Biochemist: The target is a DUF1018 domain-containing protein from Eubacterium, possibly just one domain of it. The site lies toward its C-terminal end, and the binder is a 76-residue minibinder.

Target sequence: MPELSKSMTKRIYALAAVTGVLESGNKNDLLHNLVRGISGKDSVKALTGEEALQVIRKLEQLPKKPRKKQKKVEPPDPGAQPGMMSVPMQEKAWALIYELIDLDKKDGVPSRGTAGERMAGAIRKILYMDVELSDPFRWVDDEQAWLLIEQLKRYVSSRKAQRRKRQKGA

Starting binder: DDVDNFSPEELKEEAKELLEKAVEKLKKEESPKRRRKIRFLARQLEKVISLLENNPNSEDVFKHAKSFVRVMRRFQ

A model of the two together, with the target as the first chain:
Amino acid sequence: MPELSKSMTKRIYALAAVTGVLESGNKNDLLHNLVRGISGKDSVKALTGEEALQVIRKLEQLPKKPRKKQKKVEPPDPGAQPGMMSVPMQEKAWALIYELIDLDKKDGVPSRGTAGERMAGAIRKILYMDVELSDPFRWVDDEQAWLLIEQLKRYVSSRKAQRRKRQKGA
Amino acid sequence: DDVDNFSPEELKEEAKELLEKAVEKLKKEESPKRRRKIRFLARQLEKVISLLENNPNSEDVFKHAKSFVRVMRRFQ
């Protein structure tokens, strides 16, 4: 099993800086929420090598150019605790939203807003939660995450079935 | 919306009332699908109540709880 190395630590902080998730001196910034979500730990230096690699992979998937004024996550500890929506589950939820957007494009449906707006709308409909677009999964635990993903899969499957039916009837 | 004007205690009381209503609905609901939905909503209400109790001074928790209760009142 890989040990946490100095180069992994440097990579984590470099990626966090260029993606805009690092806020110096704020132990509840988006970087530390990610670290807590993967490991249950409050510090990058406390990560195992495997946990550090997971953090690196997630950071590498973020846009490298920071968005103008990324909203600060409030410093509540619950957002990164064990039992919260994991980063792999968050990535799956995004993939499903983008798949729905792609199906809309194929059908010529006008855009219903950004991917973030669609995710927030889905979370409201499925989980009965209003969420901030900058951190839509902040209050989503693993049970809620499972339900969200299952319902999004059903939306995708239903949309694909309707497309097949329409294409045959045309 | 009157939820926007609730104190933390009023918000917690409203969440508890919504939970009681969900439990009563669960007692009479026979559909397995709807029972599962009602249990899920009740569990979410329990989590929000716990967040309010364990974090009485957190503005972030208070804002989240307000938003959740507002939504839940519409889906009663």
């Amino acid at each position: 099993m890989p040990e946490l190395s100095k180069s992994m630590t440097k990579r984590i902080y470099a990626l966090a800086a260029v993606t805009g998730v690092l806020e110096s001196g704020n132990k509840n910034d988006l970087l530390h929420n990610l670290v807590r979500g993967i490991s249950g730990k409050d510090s990058v230096k406390a990560l195992t090598g495997e946990e550090a690699l997971q953090v690196i992979r997630k950071l590498e998937q973020l846009p490298k150019k920071p968005r103008k004024k990324q909203k600060k996550v409030e410093p509540p500890d619950p957002g990164a605790q064990p039992g919260m929506m994991s980063v792999p589950m968050q990535e799956k939820a995004w993939a499903l939203i983008y798949e729905l957007i792609d199906l809309d494009k194929k059908d010529g449906v006008p855009s219903r807003g950004t991917a973030g707006e669609r995710m927030a709308g889905a979370i409201r409909k499925i989980l009965y939660m209003d969420v901030e677009l900058s951190d839509p999964f902040r209050w989503v635990d693993d049970e809620q995450a499972w339900l969200l993903i299952e319902q999004l899969k059903r939306y995708v499957s239903s949309r694909k079935a309707q497309r097949r039916k329409r294409q045959k009837g045309a | 919306d009157d939820v926007d004007n609730f104190s933390p205690e009023e918000l917690k009381e409203e969440a508890k009332e919504l939970l009681e209503k969900a439990v009563e609905k669960l007692k009479k609901e026979e559909s397995p699908k709807r029972r599962r939905k009602i249990r899920f909503l009740a569990r979410q209400l329990e989590k929000v109540i716990s967040l309010l109790e364990n974090n009485p001074n957190s503005e972030d928790v208070f804002k989240h709880a307000k938003s959740f209760v507002r939504v839940m009142r519409r889906f009663q």

Structural biologist: The site combines helices and loops, from target Arg124 to Leu147. Every structure and outcome here is a computed estimate, and none has been measured. The starting binder, which has no reliable docked position, is our first reference, and each variant is built on and compared with the reference of the moment.

Biochemist: What does p.Lys37Arg do, in the binder's second helix?

Structural biologist: Predicted binding is unchanged. The mutation keeps the positive charge, and the binder's placement remains uncertain. We keep the reference.

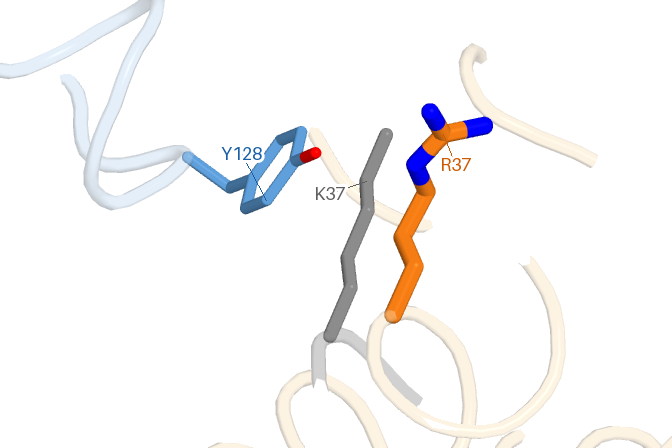
The binder's p.Lys37Arg near target Tyr128, with the old side chain gray, the new one orange and target residues blue. Here and below, any dashes link polar atoms that lie close in one sampled model; a bond that most other predictions lack is treated as absent in the text.

Biochemist: And p.Asp60Glu, in the third helix?

Structural biologist: Predicted affinity stays about level, so it is not adopted. The longer acid forms a salt bridge with target Arg138 and rests against target Trp139, but these plausible contacts bring no clear gain.

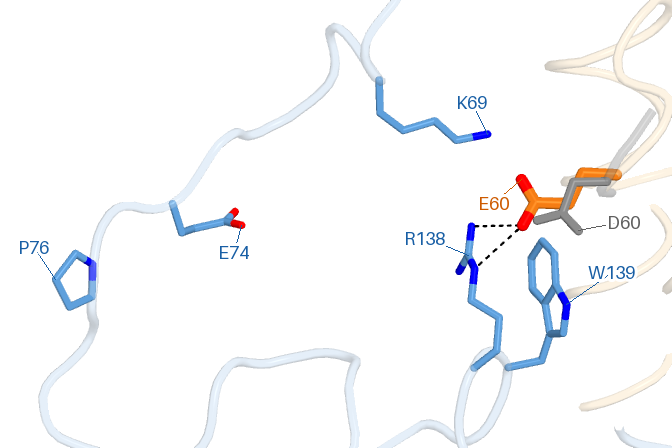
The binder's p.Asp60Glu with target residues including Arg138 and Trp139.

Biochemist: What about p.Gln44Asn in the second helix together with p.Asp60His?

Structural biologist: Predicted binding is weaker, and both are dropped. One shortens an amide and the other removes a negative charge, but without a dependable pose I can't assign the loss to either.

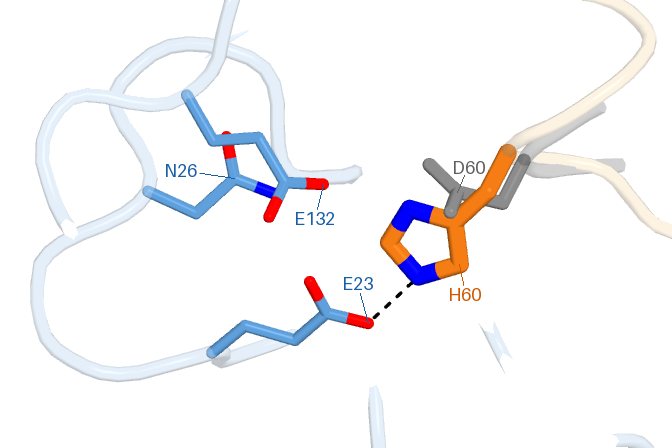
The binder's p.Asp60His with target Glu23, Asn26 and Glu132, the old binder overlaid on the new pose.

Biochemist: How does p.Leu51Asn fare, also in the second helix?

Structural biologist: Predicted affinity falls, so leucine stays. Asparagine is polar and less suited to a helix, which may matter, though there are no trustworthy contacts to judge from.

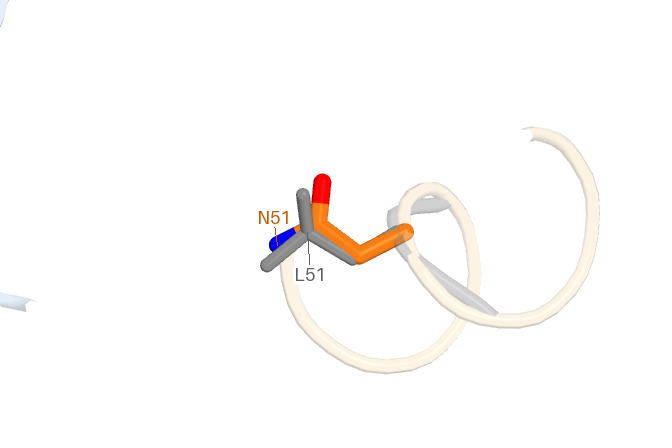
The binder's p.Leu51Asn, the old binder overlaid on the new pose, with no target residue near enough to draw.

Biochemist: Suppose we combine p.Lys37Ile with p.Val71Glu in the third helix?

Structural biologist: The pair is predicted to destabilize the complex and is set aside. One position loses a charge and the other gains one. Docking remains uncertain, and their effects can't be separated.

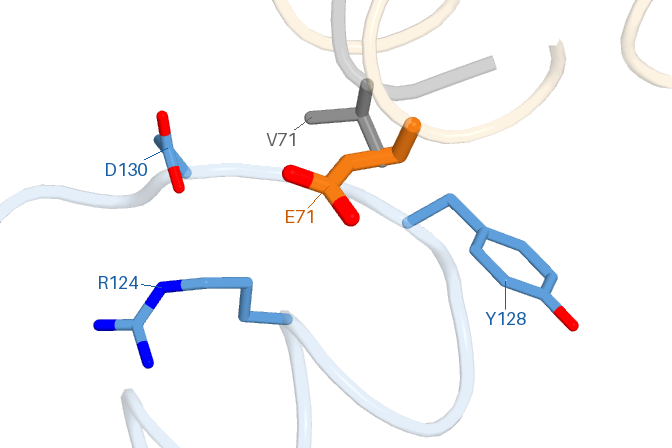
The binder's p.Val71Glu with target Arg124, Tyr128 and Asp130.

Biochemist: What happens next door, with p.Arg70Tyr?

Structural biologist: Predicted binding is essentially the same. The tyrosine makes no lasting contact with the target, so its ring probably has little to offer here. The reference stands.

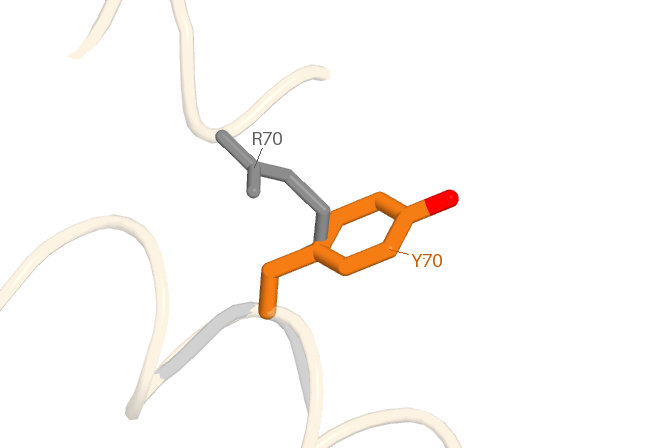
The binder's p.Arg70Tyr, the old binder overlaid on the new pose, with no target residue within drawing range.

Biochemist: And aromatics in the second helix, p.Leu41Phe with p.Arg43Tyr?

Structural biologist: Predicted affinity holds steady. Phe41 lies against target Tyr128, while Tyr43 hydrogen-bonds to target Asp141 and Glu143 and leans on the latter. Tyrosine can donate a hydrogen bond to an acid but lacks arginine's complementary charge, so gains and losses may cancel. Neither is kept.

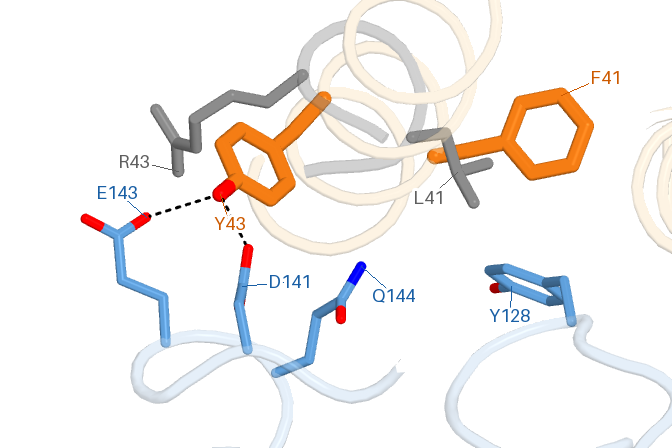
The binder's p.Arg43Tyr and p.Leu41Phe with target Tyr128, Asp141, Glu143 and Gln144.

Biochemist: What does p.Asp60Ala give?

Structural biologist: No real change in predicted binding, and we retain aspartate. Alanine touches target Trp139 but cannot form a salt bridge. Since it does about as well as either acid, charge here seems dispensable, at least in the starting binder.

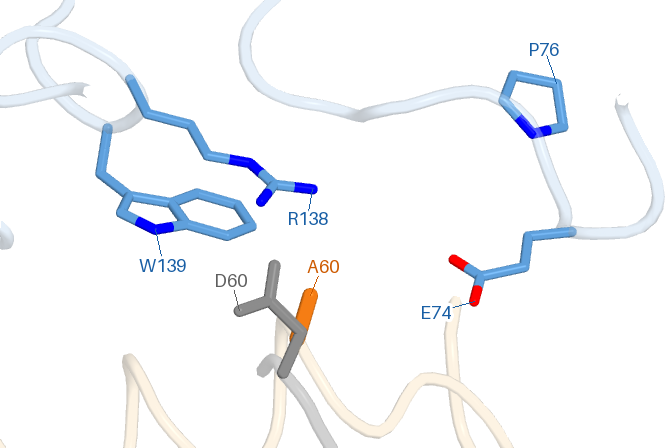
The binder's p.Asp60Ala with target residues including Arg138 and Trp139.

Biochemist: How about p.Phe40Lys, in the second helix?

Structural biologist: Predicted binding is reduced, so phenylalanine remains. A flexible, charged chain replaces a broad hydrophobic ring. Lost nonpolar surface could be the cause, but the placement is too doubtful to tell.

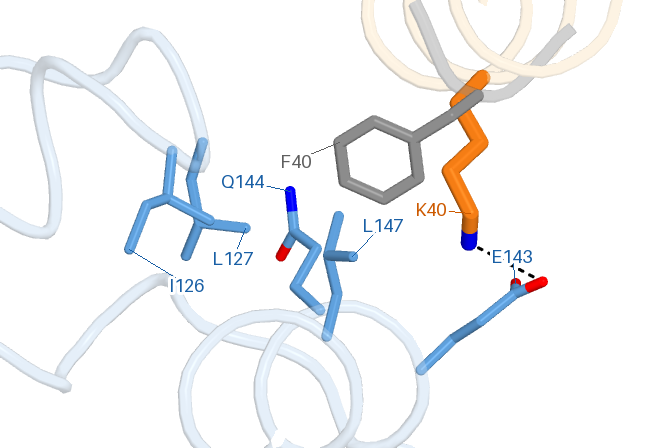
The binder's p.Phe40Lys with target residues including Leu127, Glu143 and Leu147.

Biochemist: And p.Val61Phe, in the third helix?

Structural biologist: Predicted affinity decreases, and we stay with valine. The much larger ring might be hard to accommodate, although no reliable pose supports that guess.

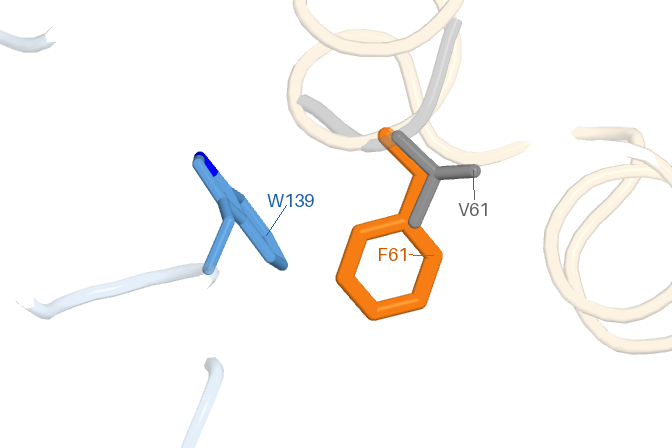
The binder's p.Val61Phe near target Trp139, the old binder overlaid on the new pose.

Biochemist: What comes of p.Lys37Gln?

Structural biologist: Predicted binding is about the same. The amide hydrogen-bonds to target Tyr128 without an overall benefit. Lysine, arginine and glutamine all perform similarly, suggesting the starting binder needs no charge here. The reference is still the start.

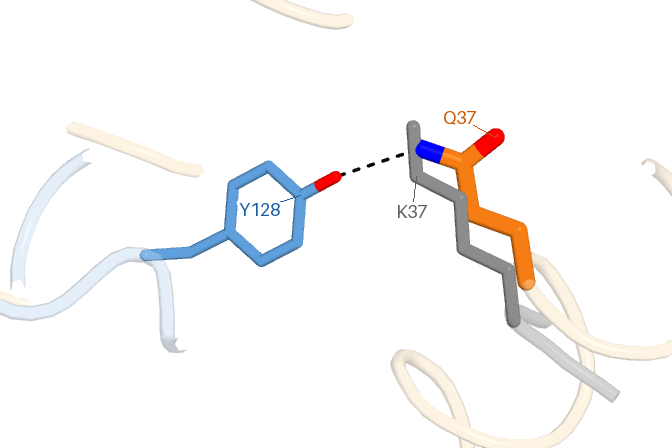
The binder's p.Lys37Gln beside target Tyr128.

Biochemist: What about p.Val71Ile?

Structural biologist: Predicted binding is stronger, and this variant becomes the reference. Where the valine design had no settled position, Ile71 nestles against target Arg124, Tyr128 and Met129. Its extra carbon probably helps it cover the nonpolar parts of those residues. The earlier glutamate would suit such a surface less well, though it was never tried alone.

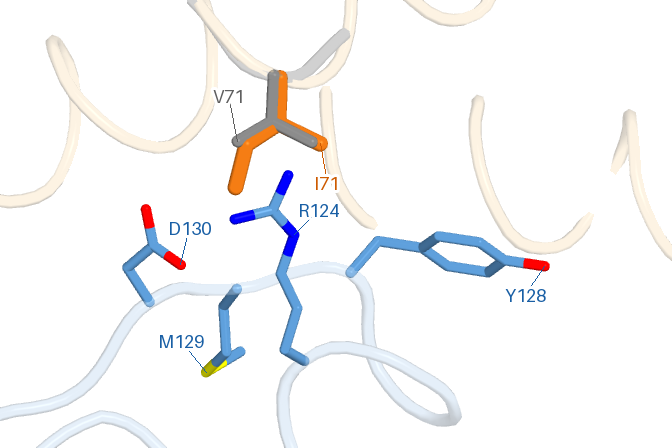
The binder's p.Val71Ile with target Arg124, Tyr128, Met129 and Asp130, the old binder overlaid on the new pose.

Biochemist: And p.Phe68Tyr, a helical turn away?

Structural biologist: Predicted affinity rises, making this the new reference. Phe68 lay against target Tyr128. Tyr68 keeps that contact, reaches target Met129 and hydrogen-bonds to the backbone of target Leu127. The added hydroxyl plausibly anchors the ring while preserving its packing.

The binder also shifts. Its Lys47 gains a salt bridge with target Glu143, its His64 meets target Met129, and its Ile71 reaches target Asp130, while its Gln44 gives up a hydrogen bond to the Leu127 backbone. The benefit may therefore be spread across the interface.

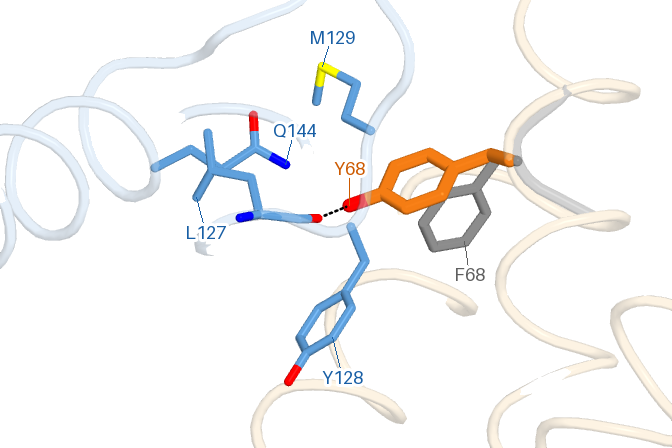
The binder's p.Phe68Tyr with target Leu127, Tyr128, Met129 and Gln144.

Biochemist: What does p.Leu41Phe do on its own in this reference?

Structural biologist: Predicted binding is much weaker, so Leu41 stays. Both side chains contact target Tyr128, and the contacts alone don't explain the drop. Perhaps the ring fits poorly in this arrangement. Its earlier, neutral appearance came with p.Arg43Tyr and before the changes at binder positions 68 and 71, so context seems to matter.

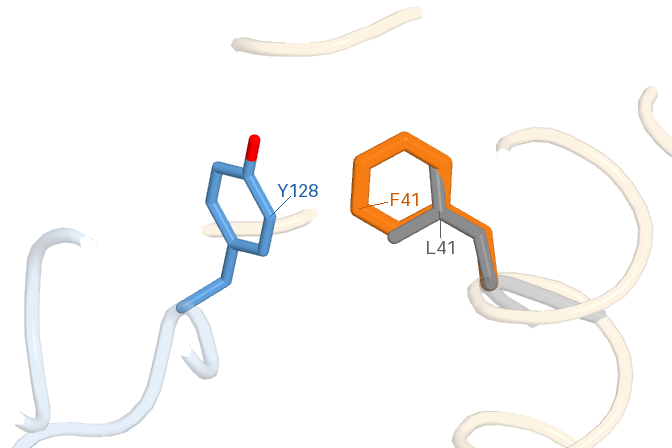
The binder's p.Leu41Phe beside target Tyr128, the old binder overlaid on the new pose.

Biochemist: How about p.Leu51Met with p.Gln76Leu, in the binder's terminal loop?

Structural biologist: Together they are predicted to stabilize the complex, and both enter the reference. Leu51 had no consistent target contact, whereas Met51 settles against target Trp139. Methionine's long, flexible, nonpolar chain suits an aromatic face, something the earlier asparagine could hardly supply. Position 76 makes no stable target contact before or after. That makes Met51 the likelier contributor, but neither mutation is tested separately.

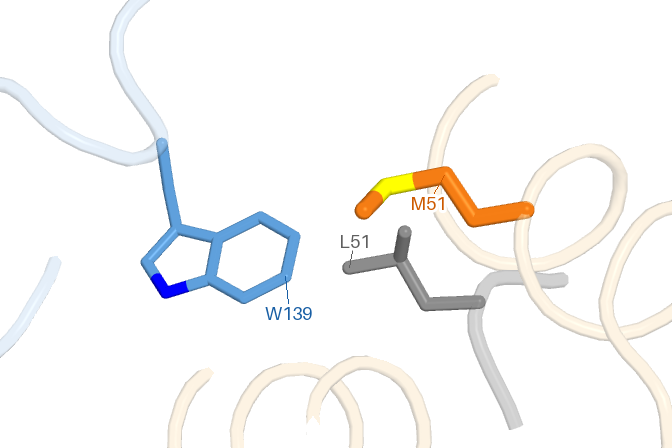
The binder's p.Leu51Met beside target Trp139.

Biochemist: What about p.Gln44Glu with p.Phe75Leu, late in the third helix?

Structural biologist: Predicted affinity falls sharply, and neither is carried forward. Glu44 preserves Gln44's hydrogen bond to target Gln144 and also presses against that residue. Leu75 touches target Tyr128, as Phe75 did, but the binder moves. A new negative charge near target Glu143 could be unfavorable, as could losing the ring against Tyr128. The pair doesn't distinguish those possibilities.

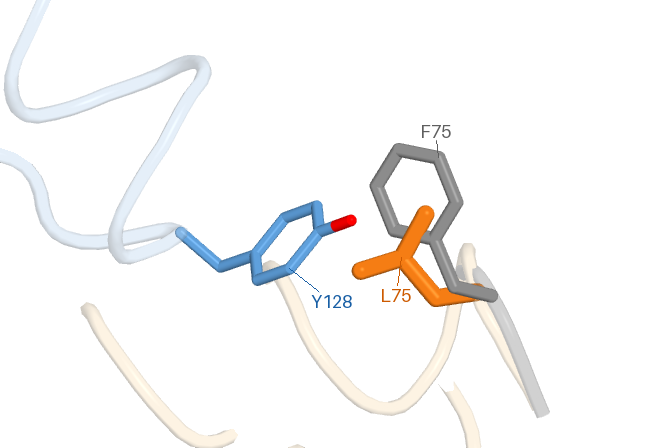
The binder's p.Phe75Leu beside target Tyr128, the old binder overlaid on the new pose.

Biochemist: And p.Lys37Gly with p.Phe75Tyr?

Structural biologist: Predicted binding is greatly reduced, so the reference holds. Lys37 rested on target Tyr128, and glycine loses that contact. Tyr75 still meets Tyr128, while the pose shifts and binder Gln44 now packs against target Gln144. Glycine may loosen the helix as well as removing packing, or the new hydroxyl may be poorly accommodated. Neither can be singled out.

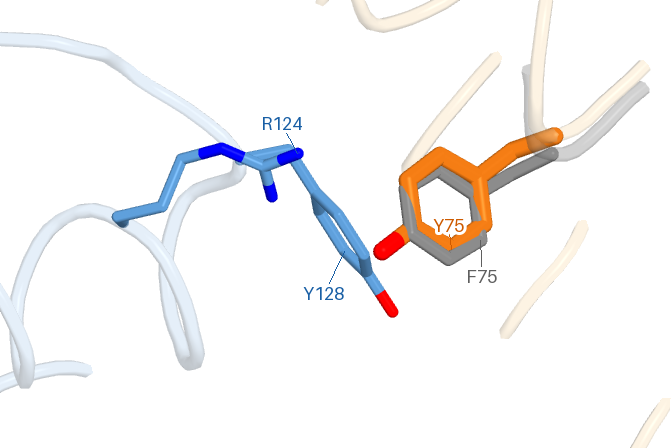
The binder's p.Phe75Tyr with target Arg124 and Tyr128.

Biochemist: Which design comes out best overall?

Structural biologist: The one carrying p.Leu51Met, p.Phe68Tyr, p.Val71Ile and p.Gln76Leu. Its predicted binding is far stronger than the start's, and its interface is modelled with confidence.

Final binder: DDVDNFSPEELKEEAKELLEKAVEKLKKEESPKRRRKIRFLARQLEKVISMLENNPNSEDVFKHAKSYVRIMRRFL

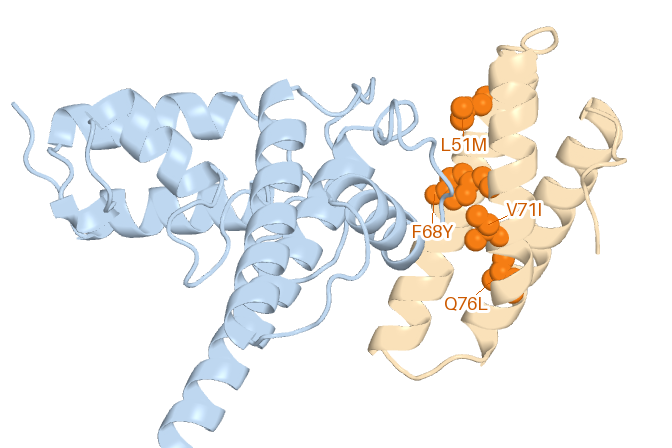
The whole final complex, with the target pale blue, the binder pale orange and side chains that differ from the start as orange spheres.

Biochemist: So what does this target want from a binder?

Structural biologist: The predictions favor close packing around target Tyr128, supplied by binder Lys37, Phe40, Leu41, Tyr68, Ile71 and Phe75. The clearest preferences are isoleucine at 71 and tyrosine at 68, whose ring packs while its hydroxyl can reach the target backbone. Binder Phe40 also covers target Leu127 and Leu147, consistent with a need for a large hydrophobic residue there.

Target Trp139 offers another packing surface, met by binder Met51, Asp60, Val61 and His64, and it appears to suit a flexible nonpolar chain at 51 and a compact one at 61. Among the polar contacts, binder Arg43 pairs with target Glu143, Lys47 with target Asp141 and Glu143, and Gln44 with target Gln144. Binder Asp60 pairs with target Arg138, although that charge seemed optional early on. Binder Arg74 sits near the like-charged target Arg124, a possible liability that remains untested.

The predictions argue against lysine at binder position 40, asparagine at 51 and phenylalanine at 61, all judged in the starting binder, and against phenylalanine at 41 once Tyr68 and Ile71 are present. More tentatively, because the evidence comes from paired mutations, they favor keeping Gln44 and Phe75 and avoiding glycine at 37 and an acid at 71.